The binder covered a broad surface of adenylate kinase from a Candidatus Aminicenantes bacterium. This surface ran from a glycine-rich loop, past several arginines, to a largely nonpolar patch formed by short helices and a neighbouring loop.

Target sequence: MRVILLGPPGGGKGTQGELIEKKYGFPKISTGDLLRREVQEKTTLGEMAKAEMNQGELVKDDIVIEMIKHKIFQPDCKRGYILDGFPRNVGQARRLEEIEEKRQEIVIDIHLSEQTLIQRLSARRICSSCGAIYNLLARNPRKEGTCDICGSELIQREDDVPEVIKERLKVYHEQTEALIDYYSRKKVYFRIDGEGKVETISKNIYSILDREIAKSRVMEAAR

Starting binder, an 87-residue minibinder: GRSREEIEELMRFIEFELFLGFDEDDFDSEEQEEREEREILRLLEELREAIDRRDREAFIELLFQAAGRLDYETLEEIAERFLDLFR

All structures and binding outcomes described here came from computational prediction, and none was measured. Each step changed binder residues in the best design so far, called the template, and was compared with it.

The first step changed Glu76 to Asn in helix 4. The glutamate had rested against target Leu58 and formed a salt bridge with target Arg88. The variant showed a gain in predicted affinity and became the template. Asn76 contacted target Leu58 and Val59 and hydrogen-bonded to the Val59 backbone, while binder Asp71 paired with target Arg88. The shorter, neutral amide probably suited this loop because it could bond to the main chain without placing a charge beside nonpolar side chains.

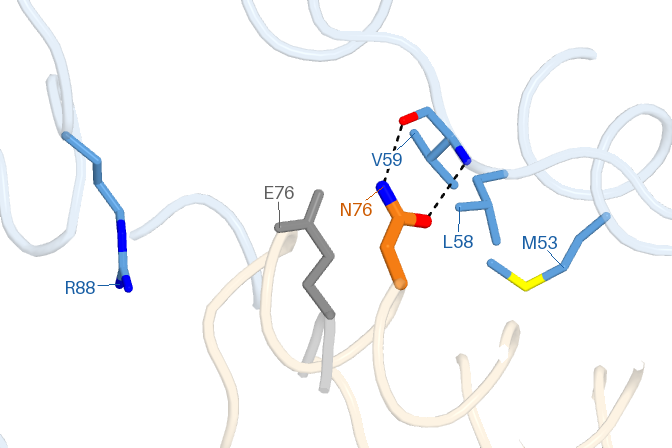
Glu76 to Asn near target Leu58, Val59 and Arg88, with the old side chain in gray, the new one in orange and target residues in blue. Throughout, dashed lines are the polar contacts of just the one model drawn; the text counts only contacts that most of the models share.

The next step combined Phe13 to Ile, Glu33 to Val and Glu34 to Asp. Phe13 had grazed target Arg168, Glu33 had grazed target Arg139, and Glu34 had no steady partner. This binder was predicted to bind more weakly than the template and was dropped. Asp34 formed a salt bridge with target Arg139, but Ile13 made no lasting contact and Val33 remained marginal. Binder Glu24 also lost its contacts with target Gly10 and Thr15. No single cause could be identified.

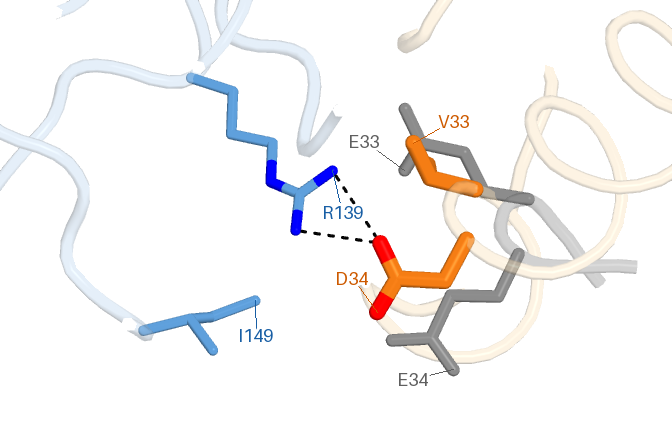
Glu33 to Val and Glu34 to Asp, with target Arg139 and Ile149.

Phe64 to Ile followed, in helix 3, where the ring had lain among target Val39, Ala49, Lys50, Met53 and Val59. The substitution greatly reduced predicted affinity and was not kept. Ile64 reached target Arg36 but no longer met Ala49 or Val59, suggesting that a short, branched side chain could not fill the pocket.

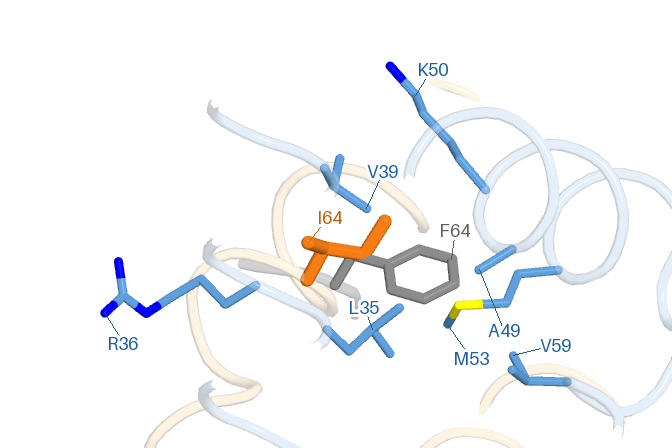
Phe64 to Ile, with target Val39, Ala49, Lys50, Met53 and Val59.

Phe16 to His was then paired with Ala79 to Val. Phe16 had sat against target Val164, Ile165 and Arg168, and Ala79 against target Met53. The variant showed a large loss in predicted affinity, so the template stood. His16 hydrogen-bonded to target Arg168 and touched Asp159 but left the two nonpolar residues, while Val79 still met Met53. Lost hydrophobic burial at position 16 was a plausible cause, although the changes were not separated.

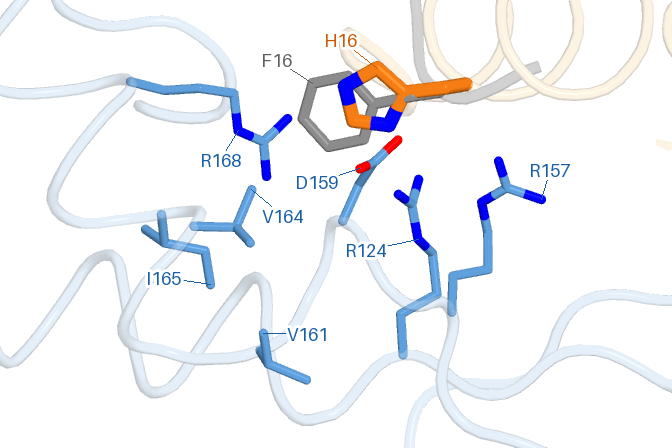
Phe16 to His, with target Asp159, Val164, Ile165 and Arg168.

The fifth step introduced Asp25 to Lys and Glu33 to Arg. Asp25, in a loop, had been close to the like charge of target Glu18, and Glu33 had only brushed target Arg139. This binder was predicted to bind more strongly and replaced the template. Lys25 made only faint contact with target Thr15 and Glu18, and Arg33 lay against target Arg139 despite their shared charge. Binder Glu15 and Glu30 gained salt bridges to target Arg124 and Arg139, respectively. Relief of the repulsion near Glu18 may have helped, but neither change was tested alone.

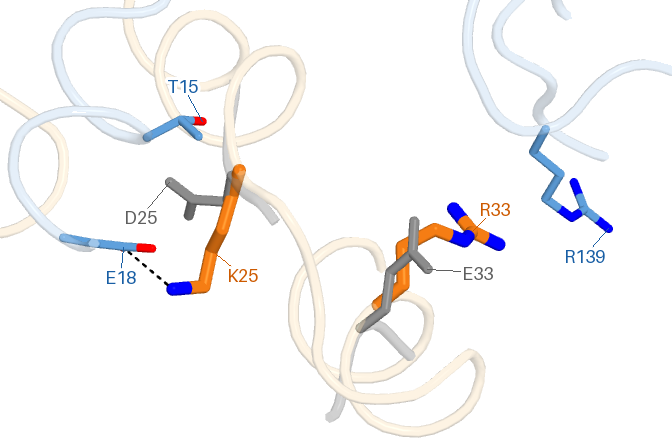
Asp25 to Lys and Glu33 to Arg, with target Thr15, Glu18 and Arg139.

Asp23 to Glu, Phe64 to Ile and Glu73 to Gly came next. Asp23 had skimmed target Asn135, Phe64 had occupied its pocket, and Glu73 had formed a salt bridge with target Arg88 and a hydrogen bond with Gln92. The substitutions reduced predicted affinity and were discarded. Glu23 reached target Arg124, but Gly73 gave up both polar bonds and Ile64 missed target Leu35, Ala49 and Val59. Given the earlier result, the isoleucine probably contributed.

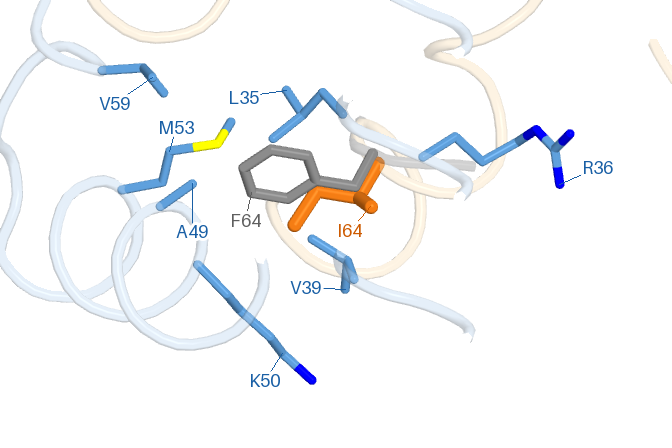
Phe64 to Ile, with target Leu35, Val39, Ala49, Met53 and Val59.

The seventh step made Glu57 to Gln, Leu70 to Gly and Leu83 to Arg. Glu57 had lightly touched target Asn54, the Leu70 backbone had hydrogen-bonded to that of target Gly32, and Leu83 had rested on target Gly56. The variant suffered a large loss in predicted affinity and was set aside. Gln57 and Gly70 kept the old contacts, and Arg83 bonded to the target Gly56 backbone. Binder Tyr72 and Glu80 lost contact with target Leu35 and Leu58, respectively. These shifts did not readily explain so large a loss, though glycine may have loosened the binder's loop.

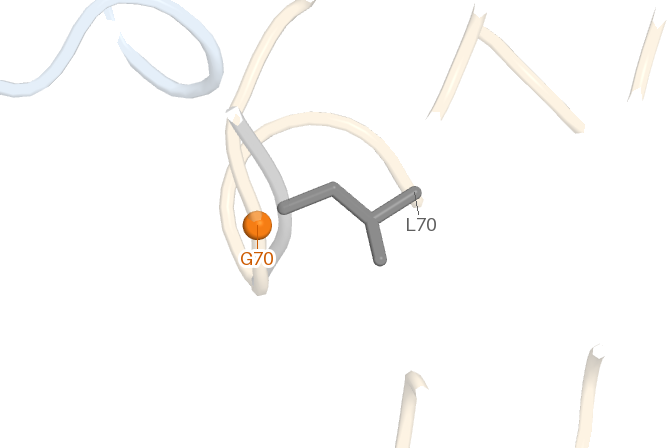
Leu70 to Gly, with no target residue near enough to be drawn.

Leu20 to Met, Leu70 to Ala and Asp71 to Ser were evaluated together. Leu20 had contacted target Pro9 and Leu121, Leu70 had made its backbone bond, and Asp71 had paired with target Arg88. This binder was expected to bind more weakly than the template, which was retained. Met20 kept only target Pro9, Ala70 lost the bond to Gly32, and Ser71 could not form the salt bridge. Any of these losses could have contributed.

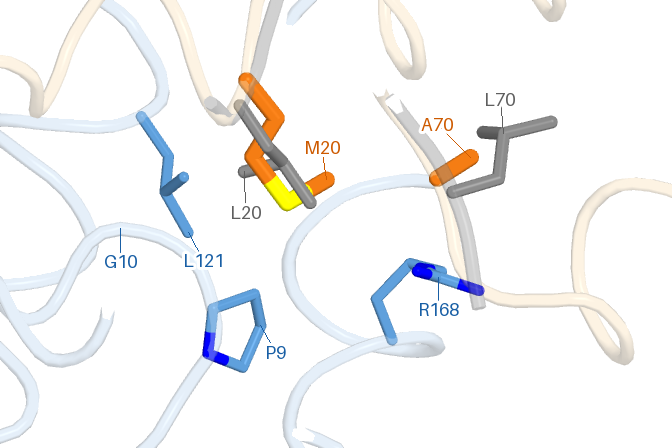
Leu20 to Met and Leu70 to Ala, with target Pro9, Gly10 and Leu121.

Phe64 to Ile was then made alone in the current template, where the ring contacted target Leu35, Val39, Ala49, Lys50, Met53 and Val59. The substitution reduced predicted affinity and was not adopted. Ile64 retained only target Val39, Lys50 and Met53, again implying that the pocket favored a broader side chain.

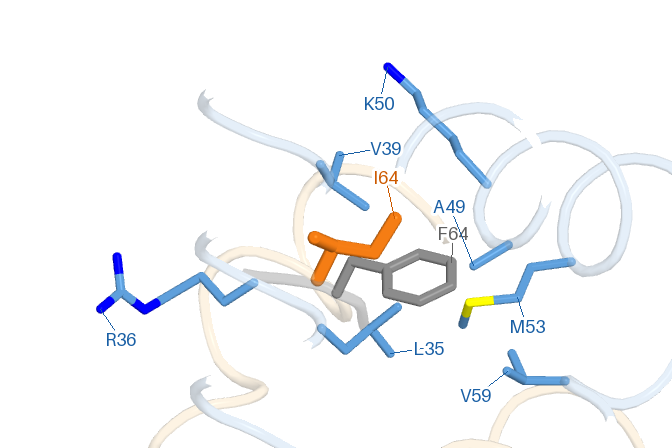
Phe64 to Ile, with target Leu35, Val39, Ala49, Lys50, Met53 and Val59.

The tenth step combined Glu61 to Ala, Asn76 to Ile and Leu83 to Arg. Glu61 had formed a salt bridge with target Lys50, Asn76 had bonded to the target Val59 backbone, and Leu83 had covered target Gly56. The variant showed a large predicted loss of affinity and was dropped. Ala61 had no steady contact, and Ile76 touched target Leu58 and Val59 without the hydrogen bond. Arg83 again bonded to target Gly56. The missing polar interactions were plausible causes, but Arg83 had now accompanied two large losses and was also suspect.

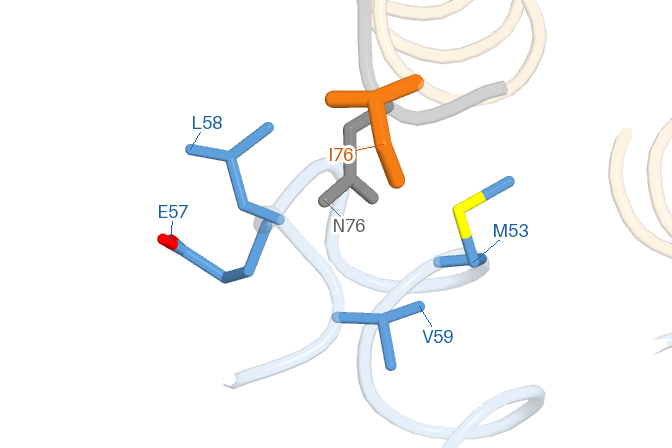
Asn76 to Ile, with target Met53, Leu58 and Val59.

Leu20 to Trp was evaluated with Ala67 to His. Leu20 had lain against target Pro9 and Leu121, and Ala67 against target Gly32 and Arg36. This binder was predicted to bind far more weakly and was not carried forward. Trp20 kept the leucine's partners and added target Gly10, whereas His67 only grazed target Asp33 and Arg36. Binder Phe64 lost target Ala49. Either larger ring may have disturbed a close fit.

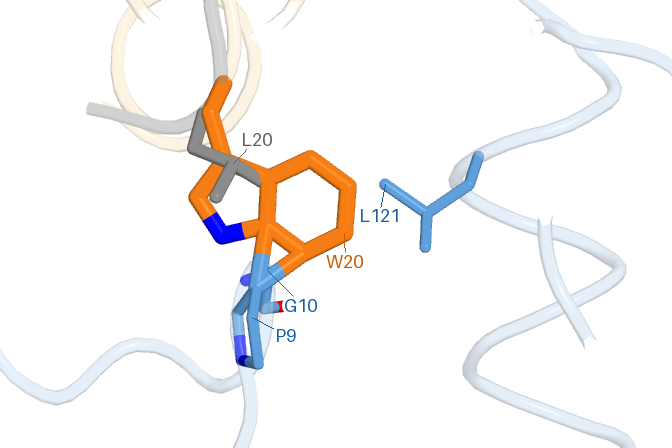
Leu20 to Trp, with target Pro9, Gly10 and Leu121.

Arg56 to Lys followed, at a position that had contacted target Asn54 and hydrogen-bonded to its backbone. The substitution was roughly neutral for predicted affinity, and the template was unchanged. Lys56 preserved both interactions, so either long, basic side chain appeared adequate.

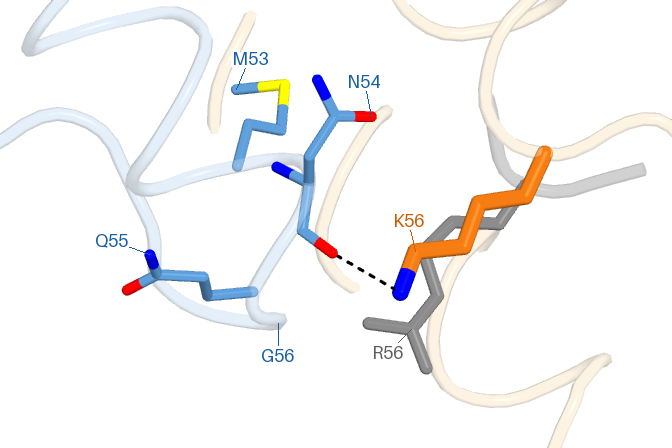
Arg56 to Lys, with target Met53, Asn54, Gln55 and Gly56.

The next step paired Arg12 to Glu with Glu24 to His. Arg12 had formed a salt bridge with target Asp160, while Glu24 had hydrogen-bonded to target Gly10, Gly11 and Thr15. The variant was near parity in predicted affinity and did not replace the template. Glu12 moved against target Arg157 and His24 against target Arg120. These contacts may have offset the lost bonds, or the bonds may have contributed little.

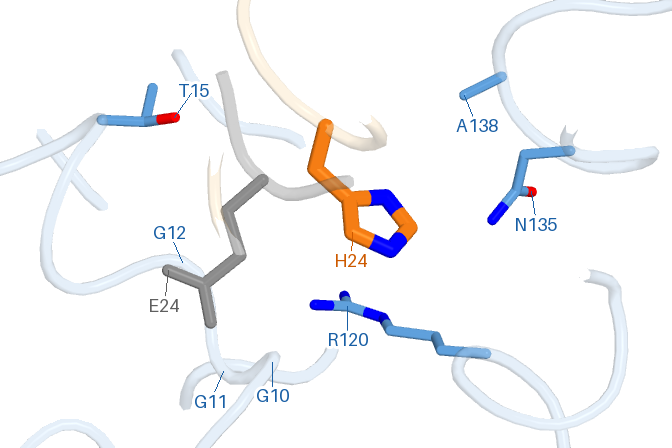
Glu24 to His, with target Gly10, Gly11, Thr15 and Arg120.

Glu61 to Asp shortened the side chain that had paired with target Lys50. This binder was predicted to bind about as strongly as the template, which stayed in place. Asp61 kept the salt bridge, suggesting that the site tolerated either length of acid.

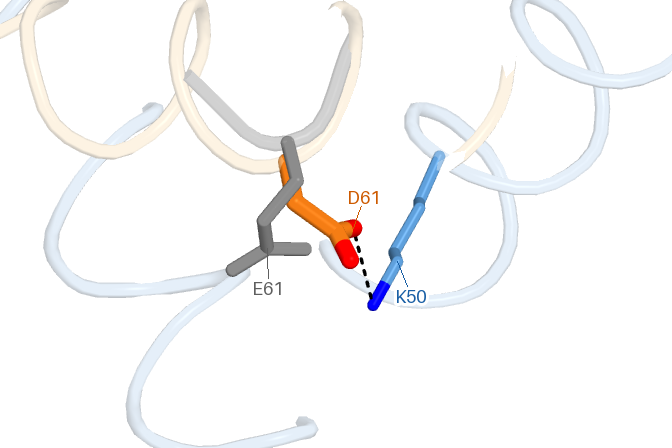
Glu61 to Asp, with target Lys50.

The fifteenth step combined Asp23 to Glu, Asp26 to Ile and Ala79 to Phe. The aspartates had made only glancing contact with target Asn135 and Thr15, respectively, and Ala79 had touched target Met53. The substitutions enhanced predicted affinity and were kept. Glu23 formed a salt bridge with target Arg124, Ile26 settled against target Thr15, Glu18 and Leu19, and Phe79 spanned target Met53 and Gly56. Binder Glu24 shifted its backbone partners toward target Gly12 and Lys13. Added nonpolar contact and one less acid near target Glu18 were likely benefits. Credit could not be divided, however, and both Glu23 and a larger residue at position 79 had appeared in less successful combinations.

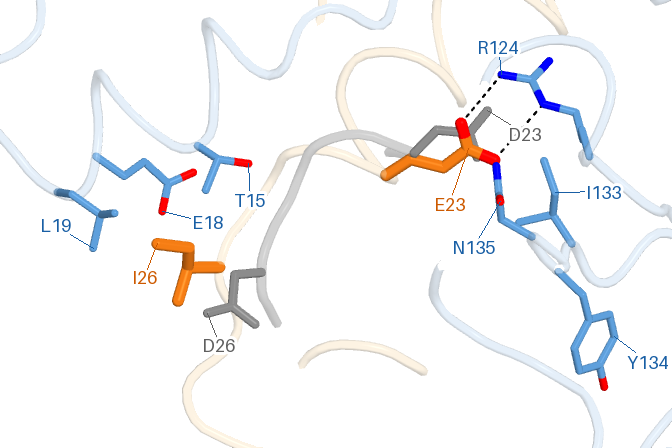
Asp26 to Ile and Asp23 to Glu, with target Thr15, Glu18, Leu19 and Arg124.

This design was the best overall, with a confidently modelled interface and far better predicted binding than the start. It carried Glu23, Lys25, Ile26, Arg33, Asn76 and Phe79.

Final binder: GRSREEIEELMRFIEFELFLGFEEKIFDSEEQREREEREILRLLEELREAIDRRDREAFIELLFQAAGRLDYETLNEIFERFLDLFR

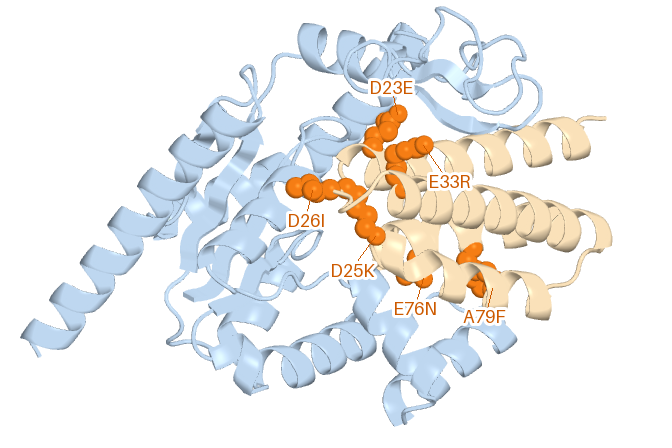
The final complex, with the target in pale blue, the binder in pale orange and side chains that differ from the start as orange spheres.

The predictions most clearly favored two features, each tested alone. One was phenylalanine at binder position 64, filling the pocket around target Leu35, Val39, Ala49 and Met53. The other was asparagine at 76, bonding to the target Val59 backbone. Combined changes gave weaker support for nonpolar Phe16, Leu20, Ile26, Phe79 and Leu83, a small residue at 67, and acids at 71 and 73 facing target Arg88. Position 61 accepted either acid opposite target Lys50, and position 56 accepted arginine or lysine.

The predictions argued against isoleucine at 64. More tentatively, they disfavored acids at 25 and 26 near target Glu18, histidine at 16, bulky rings at 20 or 67, trimming the loop residues at 70 and 71, and arginine at 83.